The nanobody studied here covers a mostly helical patch on a Deinococcus protein of the metallophosphoesterase family. Parts of two helices, the loops that follow them and the beginning of a strand form this surface, which mixes charged and hydrophobic side chains. The binding effects described below, like the structures behind them, are computed predictions and have not been measured.

Target sequence, possibly a single domain of the protein: MKIAAFGDVHGNRHALEAIVRDIGWFTPDVWVNLGDSLYGGADPAGAWSLLTELRERHHLVEVRGNTDERLGTPLAEVTEKRRMLEWLHSVLPRGAGEFVGALPLTRELADGEVLVAHGS

Starting nanobody: QVQLQESGGGLVQAGGSLRLSCAASGRTSSIAIMGWFRQAPGKEREFVAAIQWIVGDTKYVDSVKGRFTISRDNSKNTVYLEMNSLKPEDTAVYYCGAGPPGSPYPIEEGEADYWGQGTQVTVSS

Predicted starting complex, target first:
Amino acid sequence: MKIAAFGDVHGNRHALEAIVRDIGWFTPDVWVNLGDSLYGGADPAGAWSLLTELRERHHLVEVRGNTDERLGTPLAEVTEKRRMLEWLHSVLPRGAGEFVGALPLTRELADGEVLVAHGS
Amino acid sequence: QVQLQESGGGLVQAGGSLRLSCAASGRTSSIAIMGWFRQAPGKEREFVAAIQWIVGDTKYVDSVKGRFTISRDNSKNTVYLEMNSLKPEDTAVYYCGAGPPGSPYPIEEGEADYWGQGTQVTVSS
Repeated sequence: MKIAAFGDVHGNRHALEAIVRDIGWFTPDVWVNLGDSLYGGADPAGAWSLLTELRERHHLVEVRGNTDERLGTPLAEVTEKRRMLEWLHSVLPRGAGEFVGALPLTRELADGEVLVAHGS
Repeated sequence: QVQLQESGGGLVQAGGSLRLSCAASGRTSSIAIMGWFRQAPGKEREFVAAIQWIVGDTKYVDSVKGRFTISRDNSKNTVYLEMNSLKPEDTAVYYCGAGPPGSPYPIEEGEADYWGQGTQVTVSS
């Protein structure tokens, strides 16, 4: 089983494209997104679009990072960075924030031999 | 299962151009990489070009660089090979090949998991 792991995309579509380009020639069985996918970079919609294509065409396993949890928090409960979160929700498809905020904290692969989690 | 269907082969004069198409059908979610290969009479099949399905990165054999271009149309599950400045030594049966996620075959090394039936390209001098 070939596993390709990446994370901390932070809305950087071009970094994600480079990862998929470089590793994709090895034809991984499973792609692992370690989280923090959308918050912090210039192209969250582009990053979301590429992740969606990975989910549809390949086996993509994902776990929740800290900024995914923040993006999944209802705006009424947000105490800082509200304008950034409002902007993110405005440029992302409806439900994208809820999707990444609802991802599990951990996943198991290879019949329990591999544990996947976001690092601090 | 993936089915691959080539088209666009034919007879052309040296210096001419052809465009090959390969349409994929069936479980197209099982495609990570697609490529073109060719087999001249009495020779082994050789790699020509390949493209990654998602991000469109490409690889070519040195003898076709600058003359051939591989491209894809994701909406049609189709890859193309634009062949320009054709030479008599480009004469071969051209095959489309595809590799799924987890394929043990590096496609640029001449192997693939799925194959089309081939299309003849003949370049006359």

Numbering is sequential along each chain, without an antibody numbering scheme. At the start, the binder's CDR2 lies across target R21 and W25 and reaches E53, L54 and R57, while CDR3 meets target K2 and T27. Every replacement is in the binder, and each mutant is built on and compared with the template, the best design up to that point.

## Mutant 1: G99L

G99L, in CDR3, is expected to enhance affinity. Neither glycine nor leucine makes a steady contact with the target, so the interface offers no direct explanation. Leucine may restrict the loop's flexibility or improve packing within the nanobody. It is carried into the template.

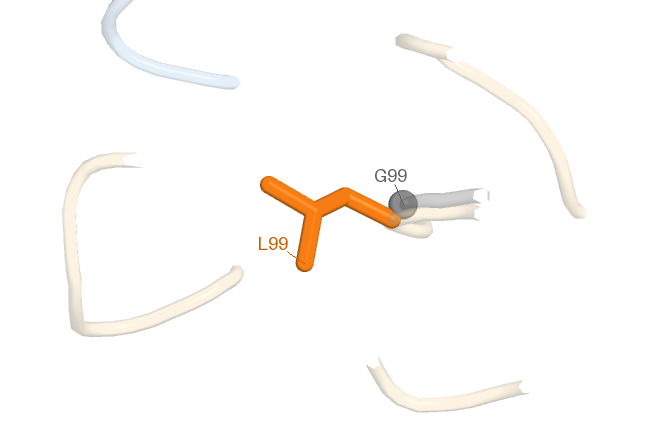
G99L, with no target residue near enough to draw; in all close-ups the old side chain is gray, the new one orange and target residues blue. Each close-up shows one of several predicted models, with close polar atoms joined by dashes; the text follows the consensus of the predictions, so the two can differ.

## Mutant 2: S29T/G102Y

S29T/G102Y scores below the template. In CDR1, threonine only grazes target E56 and R57, much as serine grazed R57. In CDR3, tyrosine rests against target D29, but the backbone-to-backbone hydrogen bond from G102 to target T27 disappears. Binder T28 gains a backbone hydrogen bond to target R57, while binder I33 and I54 lose contact with T27 and H58, respectively. Glycine's close backbone approach may be the main loss, although neither replacement is tested alone.

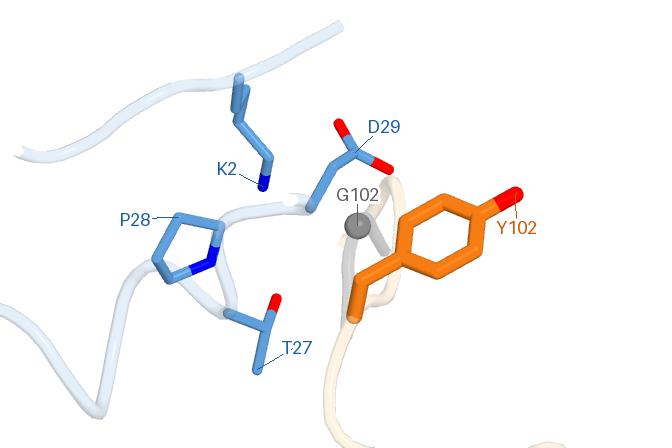
G102Y beside target K2, T27, P28 and D29.

## Mutant 3: S103R

On its own, S103R underperforms in silico. Arginine keeps this CDR3 position's backbone hydrogen bonds to target K2 and T27, and binder G102 gains one to T27. These contacts do not account for the decline; possibly a larger side chain is harder to accommodate here.

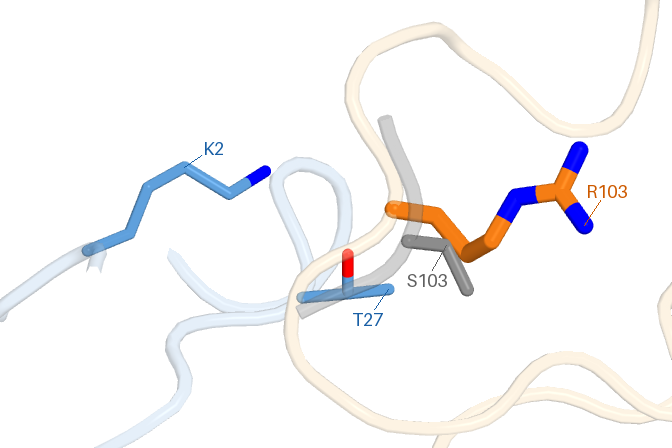
S103R with target K2 and T27.

## Mutant 4: I33V/Q52G

I33V/Q52G scores far below the template and yields no reliable bound structure. In the template, I33 of CDR1 lies against target W25 and T27, while Q52 of CDR2 contacts R21 and W25 and hydrogen-bonds to the R21 backbone. Both replacements remove material around W25, which probably leaves its ring poorly covered.

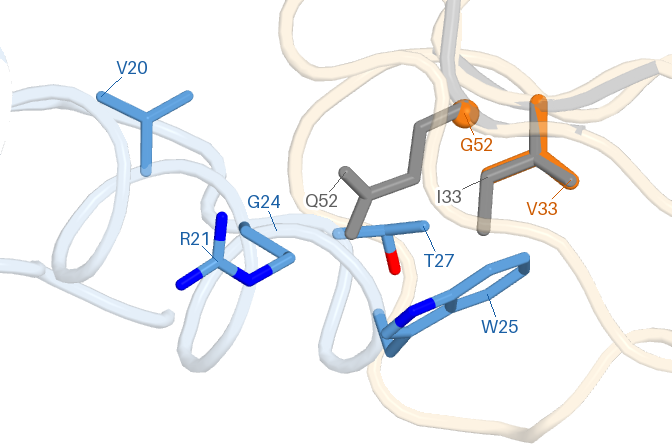
Q52G and I33V, laid onto the template's pose, near target R21, G24, W25 and T27.

## Mutant 5: A50W/P101D

A50W/P101D outperforms the template in silico. Like alanine, tryptophan at CDR2 position 50 contacts target W25, but it offers a much broader surface. In CDR3, proline only brushed the target, whereas aspartate lies against H58 and hydrogen-bonds to it. Binder I31 gains a backbone hydrogen bond to target R57, and S103 loses its bond to T27. Either replacement could supply the benefit, and both join the template.

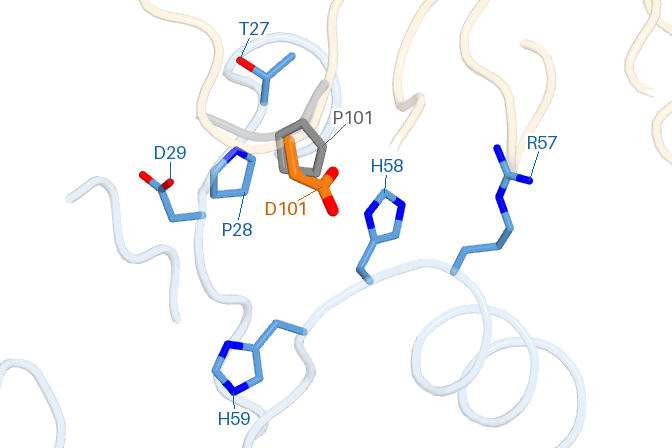
P101D among target T27, P28, D29, R57, H58 and H59.

## Mutant 6: I54F

I54F is expected to reduce affinity sharply. This CDR2 isoleucine sits against target E53, L54, R57 and H58; phenylalanine gives up H58 and reaches V20 and L50. Although the new partners are hydrophobic, the result suggests that a rigid aromatic ring fits between the helices less well than a compact, branched chain.

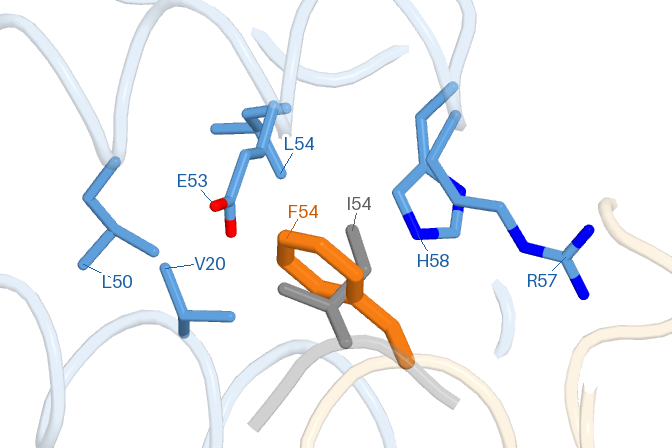
I54F with target V20, L50, E53, L54, R57 and H58.

## Mutant 7: I54F/D57S

I54F/D57S also falls far below the template, this time without a dependable binding mode. Besides altering position 54, it removes the CDR2 aspartate that contacts target R21 and W25 and hydrogen-bonds to W25. Since I54F alone still has a modelled interface, binder D57 plausibly helps hold the loop in place.

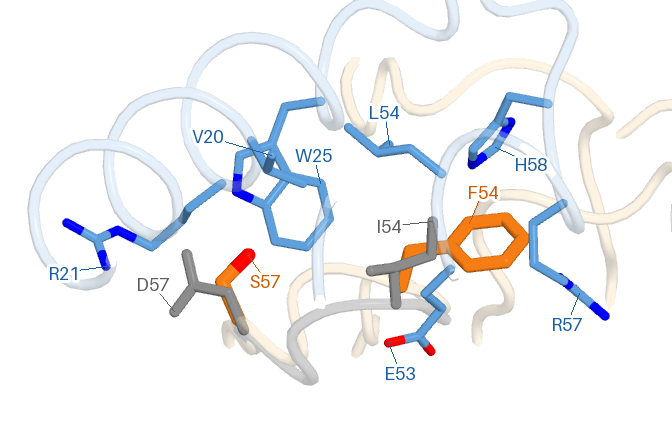
I54F and D57S, superposed on the template's pose, with target V20, R21, W25, E53, L54, R57 and H58.

## Mutant 8: K59F/D101F

A large reduction in affinity is predicted for K59F/D101F. Phenylalanine at CDR2 position 59 touches target W25, as lysine did. At 101, it lies against target R57 and H58 but cannot supply aspartate's hydrogen bond to H58. Binder S103 regains its backbone bond to T27. The lost polarity or the bulk of either ring could be responsible.

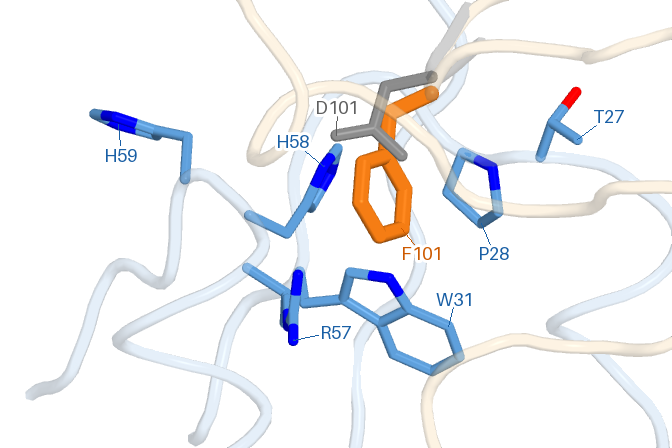
D101F near target T27, P28, W31, R57, H58 and H59.

## Mutant 9: S103N/I107F

The CDR3 mutant S103N/I107F underperforms in silico. Asparagine retains the backbone hydrogen bond to target K2 and adds one to T27, while phenylalanine takes over isoleucine's contact with W25. Binder D101 now touches T27 and hydrogen-bonds to target W31, but I54 leaves H58. No clear cause emerges from these contacts.

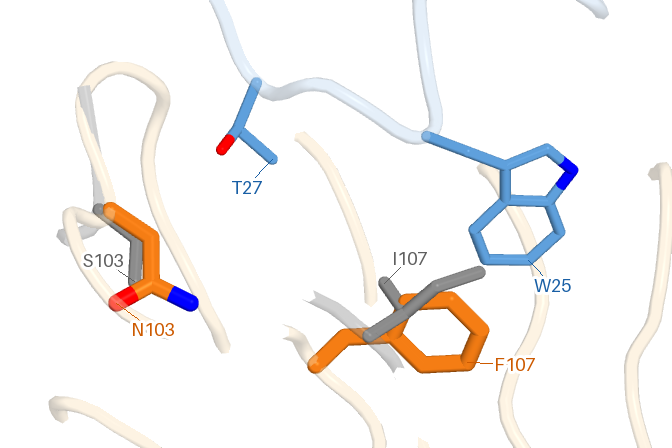
S103N and I107F beside target W25 and T27.

## Mutant 10: S29E/W53D

S29E/W53D scores far below the template, and the nanobody cannot be placed with confidence. In the template, binder S29 skims target R57 and W53 of CDR2 lies against it. Acids might seem natural partners for arginine, but target E53 and E56 are nearby and could repel them. Losing the broad tryptophan surface is another likely cost.

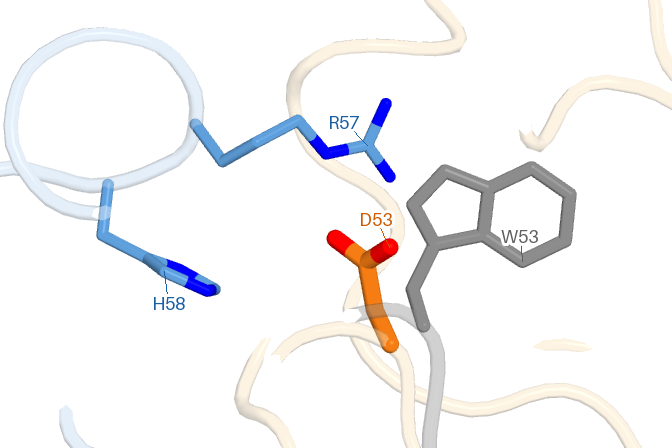
W53D, laid onto the template's pose, with target R57 and H58.

## Mutant 11: Q52K/D57S

With Q52K/D57S, predicted affinity drops steeply and no convincing complex forms. Both original CDR2 residues contact target R21 and W25, with Q52 hydrogen-bonding to the R21 backbone and D57 to W25. Adding a positive charge beside the arginine while removing a negative one is probably unfavorable, though the two effects cannot be separated.

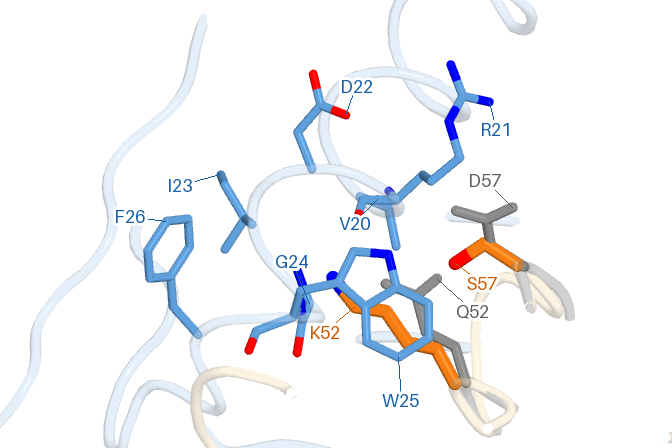
Q52K and D57S, superposed on the template's pose, along target V20 to F26.

## Mutant 12: A32Y

A32Y, in CDR1, is expected to reduce affinity. Alanine hardly reaches target T27 and H58, whereas tyrosine contacts both, along with P28 and W31, and hydrogen-bonds to W31 and the P28 backbone. Binder S103 also engages T27. However, binder I54 and D101 no longer rest against H58, suggesting that the ring gains its contacts by crowding out existing ones.

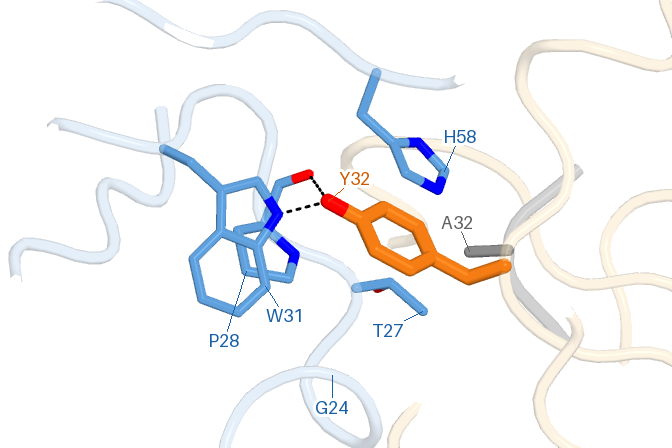
A32Y among target G24, T27, P28, W31 and H58.

## Mutant 13: Q52E/G102N

Q52E/G102N underperforms by a wide margin in silico, leaving the binding mode uncertain. Glutamate lacks the amide donor with which Q52 can bond to the target R21 backbone, and it brings a charge next to W25. Asparagine may disturb the backbone pairing of binder G102 with target T27. Either change could be the cause.

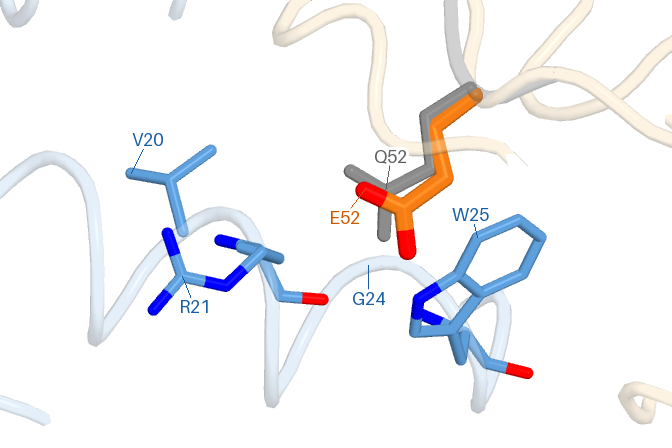
Q52E, laid onto the template's pose, near target V20, R21, G24 and W25.

## Mutant 14: D101P/Y105H

D101P/Y105H scores about level with the template, which stays unchanged. The restored proline touches target H58 without hydrogen-bonding to it, and neither residue at CDR3 position 105 makes steady contact. Framework N74 gains a hydrogen bond to target E53, while binder I31 loses its bond to R57. The aspartate thus appears dispensable, hinting that W50 contributed to the earlier gain, although Y105H could mask a loss.

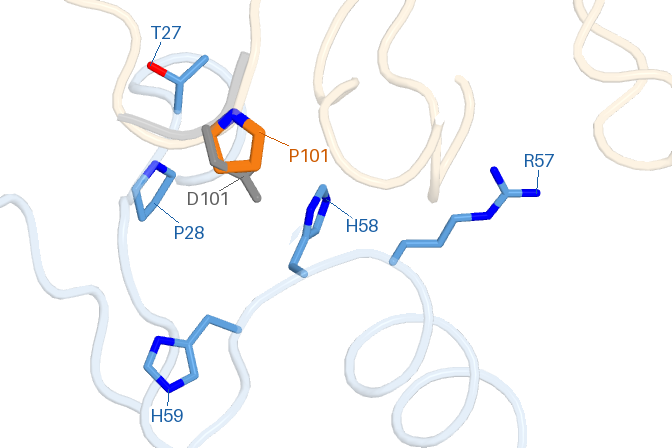
D101P with target T27, P28, R57, H58 and H59.

## Mutant 15: P100V

P100V leaves predicted affinity essentially unchanged and is not retained. Proline and valine both just brush target T27, consistent with this CDR3 position contributing little directly.

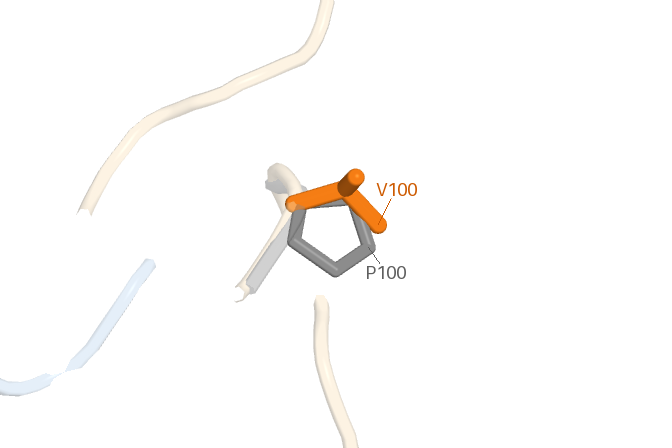
P100V, with no target residue close enough to be drawn.

## Mutant 16: I31T/Q52L

I31T/Q52L scores above the template. In CDR1, threonine hydrogen-bonds to target R57, where isoleucine used its backbone. Leucine gives up glutamine's hydrogen bond to the R21 backbone and lies against target R21, G24 and W25. Binder D57 forms a salt bridge with R21 and T28 settles against target R57, while I54 loses contact with R57 and H58. Nonpolar cover for W25 and a polar partner for R57 may both help, and both replacements are kept.

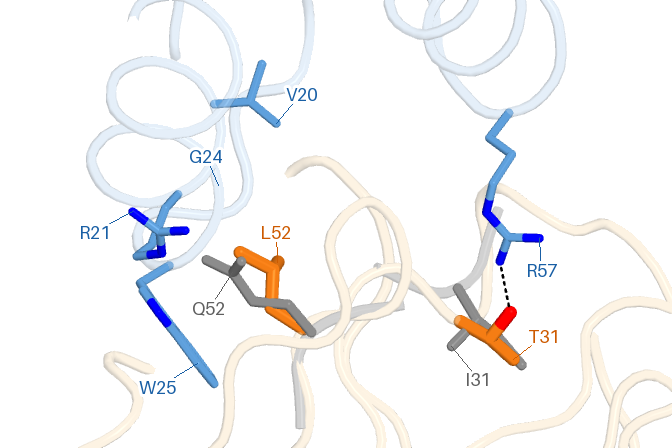
Q52L and I31T with target V20, R21, G24, W25 and R57.

## The resulting design and the target's preferences

The best design carries I31T/A50W/Q52L/G99L/P101D. It scores far above the starting nanobody, with a confidently predicted interface.

Final nanobody: QVQLQESGGGLVQAGGSLRLSCAASGRTSSTAIMGWFRQAPGKEREFVAWILWIVGDTKYVDSVKGRFTISRDNSKNTVYLEMNSLKPEDTAVYYCGALPDGSPYPIEEGEADYWGQGTQVTVSS

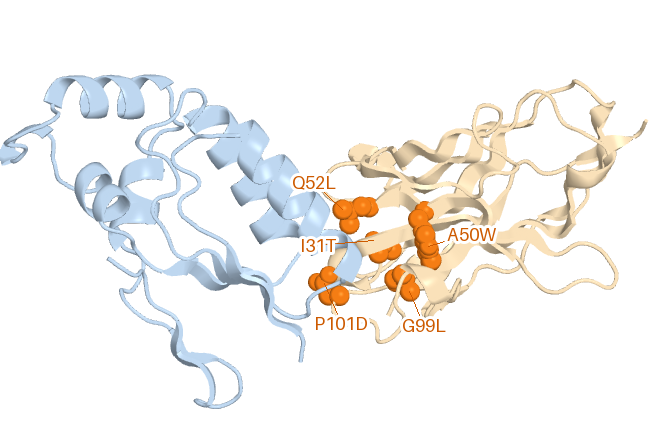
The final complex, with the target pale blue, the binder pale orange and side chains that differ from the start as orange spheres.

The predictions favor a largely hydrophobic enclosure for target W25, built from binder I33, W50, L52, K59 and I107. Binder D57 supplies an acid that hydrogen-bonds to W25 and pairs with R21. Between the target helices, the models prefer branched aliphatic chains, with binder I54 against V20, L50, E53 and L54, and V55 against V20 and R21. Target R57 is served by the aromatic face of binder W53 and hydrogen bonds from T31 and the T28 backbone.

In CDR3, the favored designs keep small G102 and S103, whose backbones bond to target T27 and K2. Aspartate or proline appears acceptable beside target H58, and leucine is preferred to glycine at binder position 99 despite making no steady contact.

The clearest changes to avoid, each tested alone, are phenylalanine at binder position 54, tyrosine at 32 and arginine at 103. Paired replacements argue less directly against glycine or a charge at 52, loss of W53, D57 or G102, and phenylalanines at 59 and 101. Throughout, the predictions favor a good fit over added contacts.